The target was a DUF7296 domain-containing protein, and the binder was an antibody Fv.

Target sequence: MYFTFYQSNPGGFTIVNDSVCDVVIIETDTADQANKKAEEIGIYFDGCSTGNDCPCCGDRWDAQYSDDKGTEEPELYGVPVYEVKSGLFRSQAYIYHLDGTKEVVNFRDN

Starting Fv, numbered sequentially along each chain: VH: QVQLQQSGPELVKPGASVKISCKASGYDITKYALSWVKQRPGEGPEWIGRINAKSGRTSSTGKFKDKATLTADKSSNTAYIHLSSLTSEDSAVYFCARVKSAFSLDYWGQGTTLTVSS VL: DIQMTQSPASLSASVGEAVTITCRLSENKYPEIAWYQQKQGKSPQLLVYRIVKLGEGVPSRFSGSGSGTQFSLKINSLQPEDFGTYYCQHSYNGLWTFGGGTKLEIK

Predicted complex (target, then binder):
């Protein structure tokens, strides 16, 4: 199942590097496994509580709730990423597949 | 177990002021911004403003800029809204709510009913 | 100012039916929409955030969708506990705006 992690921009910036970007999608069996993999990639949760993020806008990243079932294919706001016509102010997604491959999808209106 | 516990109902006369409290438990109020929301009977919620308790910085709509003052006391883990120059239009339920990432409000206080009556 | 129009204002449906509530923005400035349920005499509770993500413990019969300026909350197979008022919410430029609400009554 795929789990989508959306990055907010506390402090007015978005982190973009080889591991994370605007949207990170991770394929695992469960939400808890997705959260663990996300942290291995460089995503951090509870950034306001740990002091990594300014309280004004909330956390940069949200952990998946444990009861989140994910999706059968990688999605941006409920639409399969390969079918997205507009990225809804999102530039790209990194997709980490269960087989260990990383895929980059660029959204058309960027 | 995040909880937001608000002070009890207020019955006040026009022209008075009132201070409503919102005590947080299960988290440190300096870590997440706190919003205040007004809801009159039969109406939808109306956002008043928010406070960053760490810095003391606030933001609000222009409608409430001269009506509402938001403060926080870090040592008691409590936020406050002070409403001044009360009129019957200020009669409503007032909620505090914690700002989650993505601009959502994930935990809400139970609400405080304010009645402004002569 | 971004206007939010929520429809319908009221809705009656039977247990087991599906309903859809719609929220329309006057402008597409930010994609993040949340939905709240409010029982009479209670505070609102978060149902959906980021257009599509269910809040913690929210039943899977609830789903959010939308893009551009039109966003929807769908409730499949209504339960008696689902009656109440539903609000959409948008935040732009640090300001929060709520929809006018949809009162859902169970027949």
């Amino acid at each position: 199942m795929y789990f989508t992690f959306y990055q907010s921009n506390p402090g007015g910036f978005t982190i973009v590097n080889d591991s994370v970007c605007d949207v990170v999608i991770i394929e695992t069996d469960t939400a808890d496994q997705a959260n663990k993999k996300a942290e291995e990639i460089g995503i951090y949760f509870d950034g306001c509580s740990t002091g990594n993020d300014c309280p004004c806008c909330g956390d940069r990243w949200d952990a998946q709730y444990s009861d989140d079932k994910g999706t059968e294919e990688p999605e941006l706001y409920g639409v399969p990423v390969y079918e997205v016509k507009s990225g809804l102010f999102r530039s790209q997604a990194y997709i980490y597949h269960l087989d260990g491959t990383k895929e980059v999808v660029n959204f058309r209106d960027n | 177990q995040v909880q937001l516990q608000q002070s009890g109902p207020e019955l006040v006369k026009p022209g008075a002021s009132v201070k409503i409290s919102c005590k947080a438990s299960g988290y440190d109020i300096t870590k997440y911004a706190l919003s205040w929301v007004k809801q009159r009977p039969g109406e939808g919620p109306e956002w008043i403003g928010r406070i960053n308790a760490k810095s003391g910085r606030t933001s609000s709509t222009g409608k409430f800029k001269d009506k509402a003052t938001l403060t926080a006391d870090k040592s008691s883990n409590t936020a406050y809204i002070h409403l001044s120059s009360l009129t019957s239009e200020d009669s409503a339920v007032y909620f505090c709510a914690r700002v989650k990432s993505a601009f959502s409000l994930d935990y809400w206080g139970q609400g405080t009913t304010l009645t402004v009556s002569s | 100012d971004i206007q939010m129009t929520q429809s319908p204002a009221s809705l009656s449906a039977s247990v087991g039916e599906a309903v859809t509530i719609t929220c329309r923005l006057s402008e597409n400035k930010y994609p993040e929409i949340a939905w709240y349920q409010q029982k009479q005499g209670k505070s609102p509770q978060l149902l959906v955030y980021r257009i599509v993500k269910l809040g913690e413990g929210v039943p899977s019969r609830f789903s959010g969708s939308g893009s551009g300026t039109q966003f929807s909350l769908k409730i499949n197979s209504l339960q008696p506990e689902d009656f109440g008022t539903y609000y959409c919410q948008h935040s732009y430029n640090g300001l929060w705006t709520f929809g006018g609400g949809t009162k859902l009554e169970i027949k």

The site consisted mostly of loops. The heavy chain met target C48, S49, P55 and the acidic D59 and D62. The light chain reached D62 too, along with the target aromatics Y6, Y65, Y77 and F89 and the charged D68 and R90. Structures and outcomes were computed, not measured, with each mutation's effect inferred from the modelled interface.

The first candidate, heavy-chain Y32F, left predicted affinity essentially unchanged. The ring still lay against target C48, but lost its packing on D59 and its hydrogen bonds to S49 and D59. The hydroxyl therefore seemed to add little here. The starting sequence remained the working design.

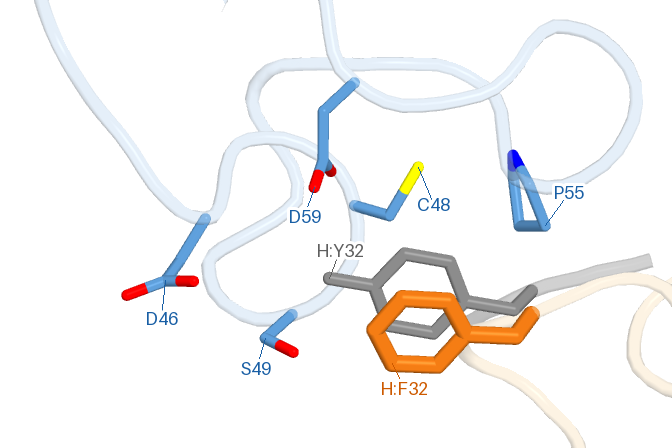
Heavy-chain Y32F, with the old side chain gray, the new one orange, and target D46, C48, S49, P55 and D59 blue. Only one of the repeated predictions is pictured each time, with dashes for its possible hydrogen bonds; the discussion ignores those that don't recur across predictions.

Heavy-chain Y32D with light-chain K29I+R50M was predicted to diminish binding greatly. No reliable pose emerged. Light-chain R50 had packed against target Y6, hydrogen-bonded to S8 and formed a salt bridge with D62. Losing its charge, or placing an aspartate near target D59, could each have been costly.

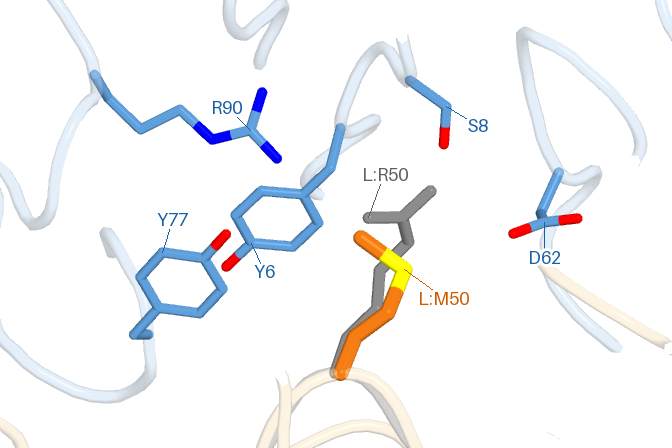
Light-chain R50M, laid onto the earlier pose, with target Y6, S8, D62, Y77 and R90.

With light-chain K29L, predicted affinity was higher, and this became the working design. Leucine only grazed target F89, as lysine had, so the local contacts did not explain the gain. Elsewhere, heavy-chain R50 acquired a hydrogen bond to the target C56 backbone, while light-chain P31 left target L88.

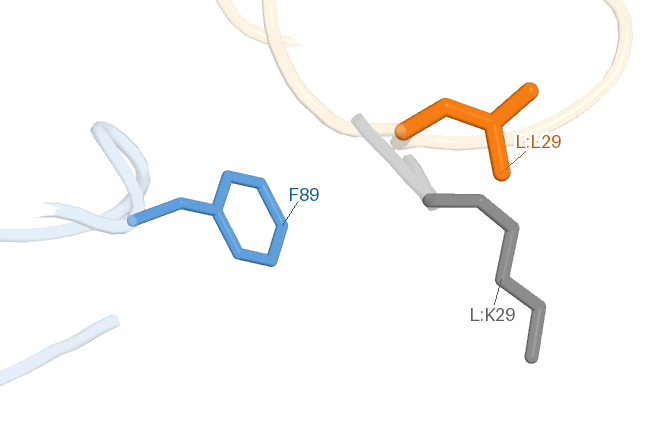
Light-chain K29L beside target F89.

Light-chain V52I lowered predicted affinity. Both side chains rested on target Y77 and G78, but the new bond from heavy-chain R50 to target C56 disappeared. The extra methyl group may have disturbed how the Fv sat.

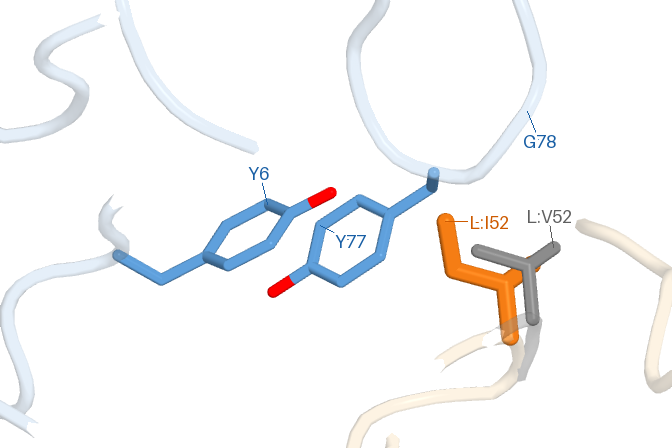
Light-chain V52I with target Y6, Y77 and G78.

Heavy-chain N52D+A53P+K100R was predicted to boost binding and was carried forward. D52 settled against target P55 and C56, which asparagine had only brushed, while position 53 still made no lasting contact. K100 had formed salt bridges with target D59 and D62. Arginine instead lay against D62 and Y65 and hydrogen-bonded to Y65 and the A63 backbone. Light-chain R50 also gained packing on target Y77. Arginine's broad guanidinium group plausibly suited this polar and aromatic patch, though no single mutation could be credited.

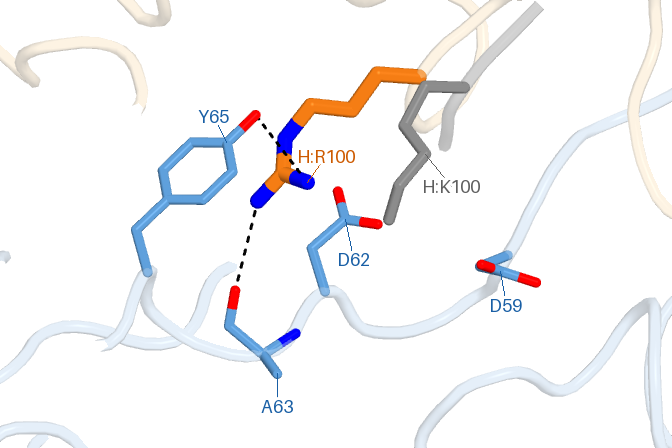
Heavy-chain K100R with target D59, D62, A63 and Y65.

For light-chain L29Y+E32R+R50L, predicted affinity was much lower. E32 had engaged target Y77 and paired with R90, whereas arginine hydrogen-bonded to target N9 instead. L50 kept its hold on target Y6 but lost Y77, and position 29 remained peripheral. Reversing the charge facing R90 was a likely contributor.

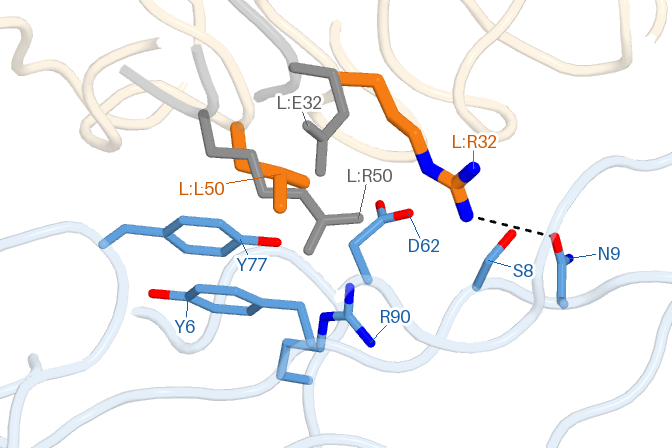
Light-chain E32R+R50L with target Y6, S8, N9, D62, Y77 and R90.

Light-chain Y30E was predicted to diminish binding. Tyrosine had leaned on target F89 and hydrogen-bonded to R90. Glutamate formed a salt bridge with R90 and contacted target G87 and L88, but light-chain P31 came away from target Y77 and F89, and light-chain R50 from Y77. The new charge pair apparently could not replace that packing against aromatic rings.

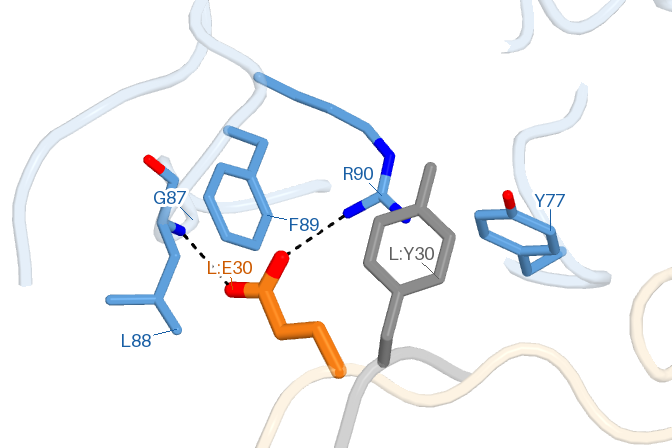
Light-chain Y30E with target Y77, G87, L88, F89 and R90.

Combining heavy-chain S101R with light-chain E32M+Y49N gave far lower predicted affinity, and the Fv could not be placed with confidence. The original residues had supplied, respectively, a hydrogen bond to target D62, a salt bridge with R90 and packing against Y65. Changing any of them might have mattered.

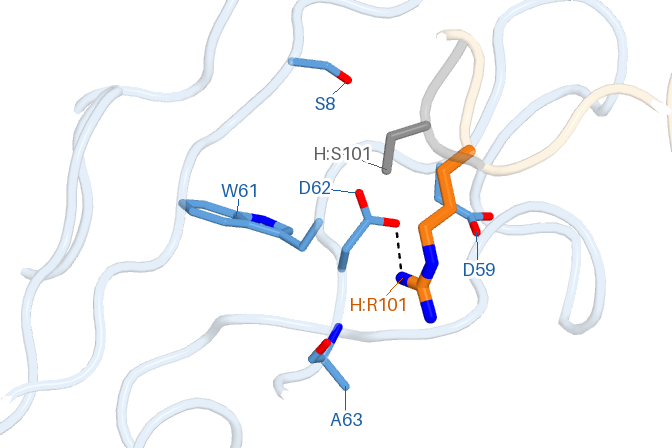
Heavy-chain S101R with target S8, D59, W61, D62 and A63.

Heavy-chain D52N+A102L with light-chain L29K sharply diminished predicted binding. The restored N52 only skimmed target C54, P55 and C56, and K29 stayed at the edge of target F89. L102 packed against target C57, and heavy-chain Y32 gained contacts with target C48 and D59, while light-chain R50 lost target Y77. The cost of the reversions could not be separated from that of leucine's bulk.

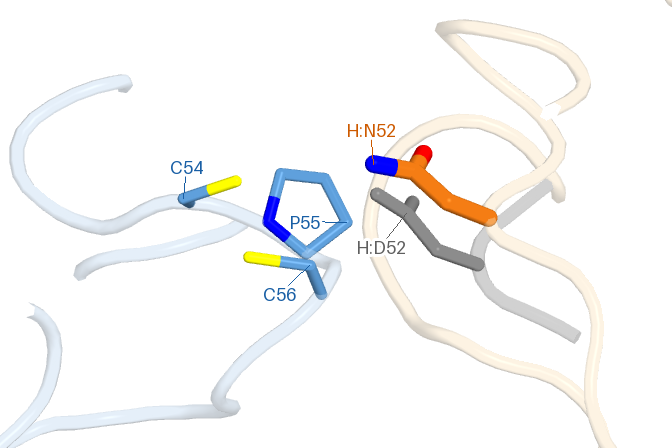
Heavy-chain D52N with target C54, P55 and C56.

The candidate carrying heavy-chain D52S+R100G+S101K had lower predicted affinity. Serine made only faint contact with target P55 and C56, and glycine gave up arginine's interactions. In a shifted pose, K101 took over the contacts with target D62, A63 and Y65, but light-chain E32 lost its bonds to target Y77 and R90. Moving the positive charge one position along may have preserved local contacts at the light chain's expense.

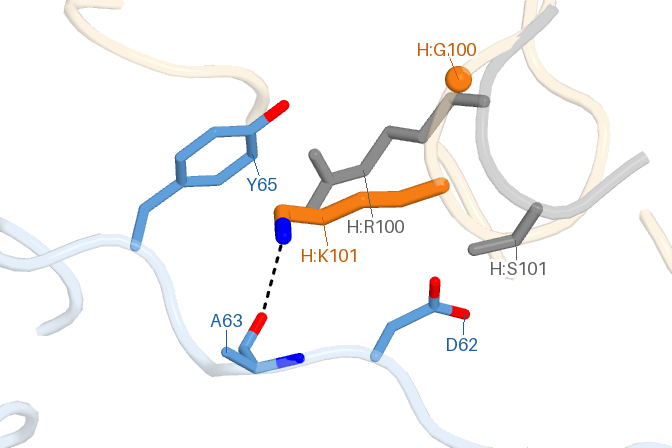
Heavy-chain R100G+S101K with target D62, A63 and Y65, the old binder laid onto the new pose.

Heavy-chain R50L with light-chain Y49V+I51R was predicted to diminish binding severely. Leucine could not reproduce arginine's hydrogen bond to the target C56 backbone, and valine lost the contact with target Y65, although R51 still lay against Y77. The pose moved, and heavy-chain R100 also lost its packing on Y65. The shorter side chains may have removed supports that oriented the Fv.

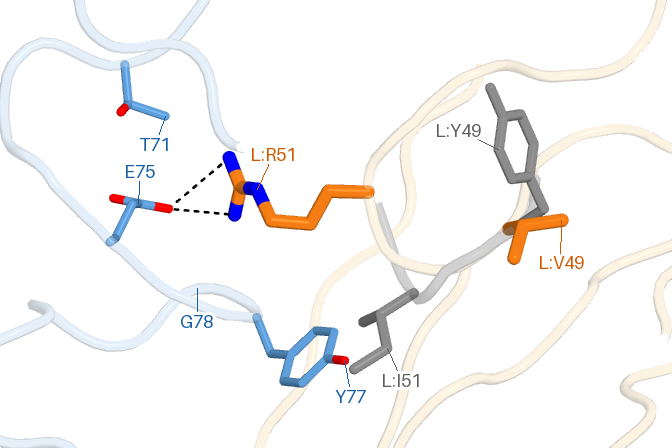
Light-chain Y49V+I51R with target T71, E75, Y77 and G78, the old binder laid onto the new pose.

After heavy-chain K31L+Y32R+K54G, predicted affinity was much lower. In the working design, K31 had contacted target C48 and S49, K54 had rested on target P55, and Y32 had been only loosely engaged. The candidate had no trustworthy pose, so a weakened grip on this patch was only a possible explanation.

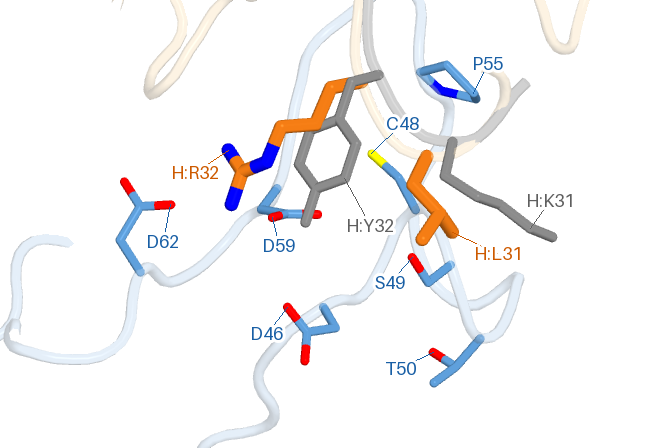
Heavy-chain K31L+Y32R, laid onto the earlier pose, with target residues including C48, S49, P55 and D59.

Heavy-chain D52L+A102Y with light-chain K53N brought a large drop in predicted affinity and left the pose uncertain. D52 had packed against target P55 and C56, and K53 had bonded to target Q64 and D68. Neutral asparagine could not keep the D68 salt bridge, and tyrosine may have been too large for alanine's place near target C57.

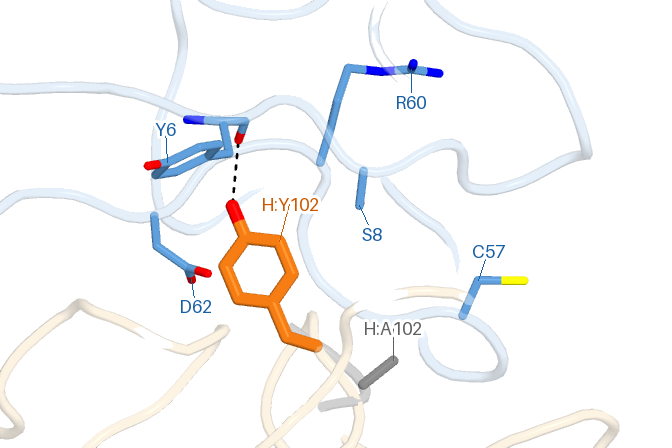
Heavy-chain A102Y with target Y6, S8, C57, R60 and D62.

Heavy-chain R50G made predicted affinity far lower. The hydrogen bond to the target C56 backbone vanished, as did light-chain contacts from P31 to target F89, E32 to R90 and R50 to Y77. As a single mutation, it suggested that this arginine helped seat both chains, although glycine's flexibility could also have contributed.

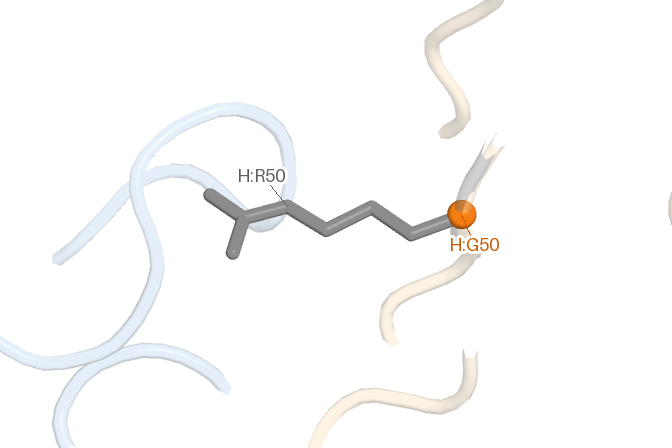
Heavy-chain R50G, the old binder laid onto the new pose, with no target residue close enough to draw.

Heavy-chain S55D+F103G+S104I boosted predicted binding and entered the working design. Position 55 made no steady contact before or after, G103 gave up phenylalanine's packing against target S8, and I104 just reached target D62, so direct contacts did not account for the gain. Heavy-chain Y32, however, re-engaged target C48, S49 and D59, while heavy-chain R100 lost its bond to target A63 and its packing on Y65. Together, the mutations may have let the loops settle differently.

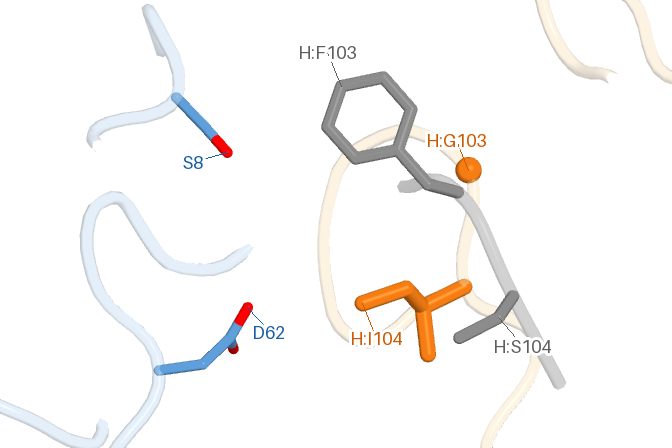
Heavy-chain F103G+S104I with target S8 and D62.

With heavy-chain V99I and light-chain Y30E+I33L, predicted affinity was lower. Positions 99 and 33 had no lasting target contact in either form. E30 paired with target R90 but lacked tyrosine's packing against F89 and R90. Light-chain P31 lost F89, and light-chain E32 lost its own bridge to R90. As with Y30E alone, an acid seemed a poor substitute for the ring.

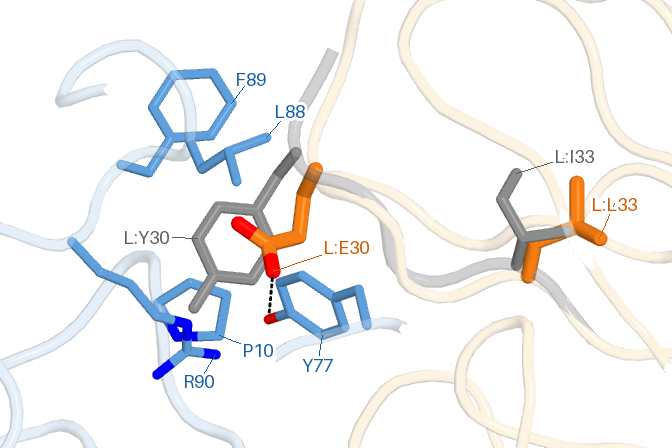
Light-chain Y30E+I33L with target P10, Y77, L88, F89 and R90.

Heavy-chain K31L+Y32R+A102E was predicted to diminish binding greatly, and yielded no dependable pose. K31 and Y32 had together covered target C48, S49 and D59, while A102 had lightly touched S8 and C57. This second loss involving K31L+Y32R cast suspicion on the pair, though it was never tested alone.

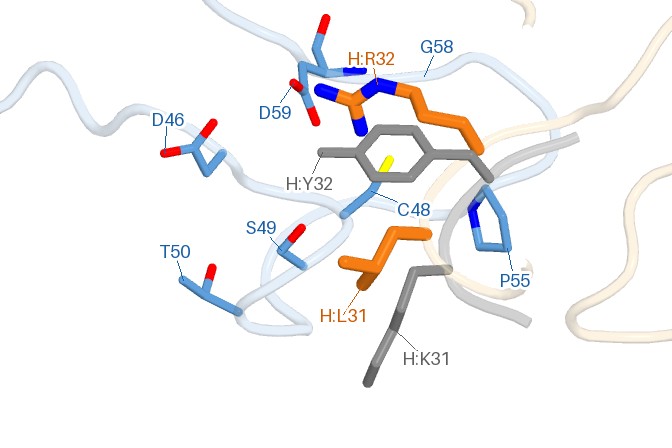
Heavy-chain K31L+Y32R, laid onto the earlier pose, with target residues including D46, C48, S49 and D59.

The best design overall carried heavy-chain N52D+A53P+S55D+K100R+F103G+S104I and light-chain K29L. Its predicted affinity was far higher than that of the starting Fv, and its interface was modelled with confidence.

Final sequence: VH: QVQLQQSGPELVKPGASVKISCKASGYDITKYALSWVKQRPGEGPEWIGRIDPKDGRTSSTGKFKDKATLTADKSSNTAYIHLSSLTSEDSAVYFCARVRSAGILDYWGQGTTLTVSS VL: DIQMTQSPASLSASVGEAVTITCRLSENLYPEIAWYQQKQGKSPQLLVYRIVKLGEGVPSRFSGSGSGTQFSLKINSLQPEDFGTYYCQHSYNGLWTFGGGTKLEIK

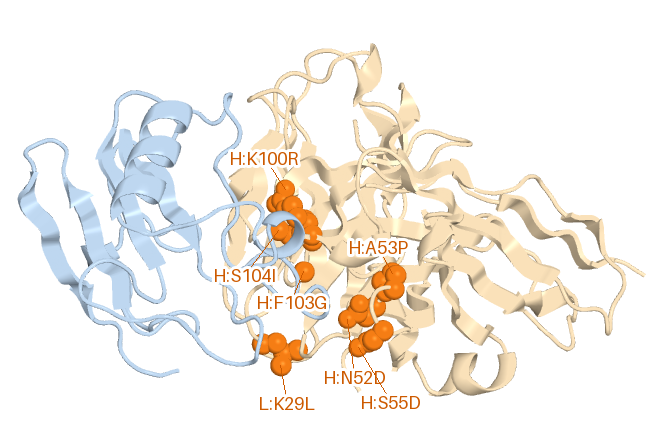
The final complex, with the target pale blue, the binder pale orange and side chains that differ from the start as orange spheres.

On the heavy chain, the predictions favored arginine at 50, whose replacement by glycine was the costliest single mutation, even though its bond to target C56 was not among the final contacts. They also favored K31 and an aromatic ring at 32 against target C48, D52 against target P55, and R100 with the small, polar S101 facing target D59 and D62. Most of these preferences rested on grouped mutations.

On the light chain, the predictions favored leucine over lysine at 29, tyrosine over glutamate at 30 beside target F89, and valine over isoleucine at 52 beside target Y77, against which P31 and I51 also packed. Grouped mutations supported keeping Y49 against target Y65, and the complementary charges of E32, R50 and K53 opposite target R90, D62 and D68, respectively. The predictions disfavored combinations that neutralized or reversed those charges, enlarged heavy-chain A102, or replaced heavy-chain K31 and Y32 together. A new local contact was generally a poor trade when it came with lost packing against the target's aromatic residues.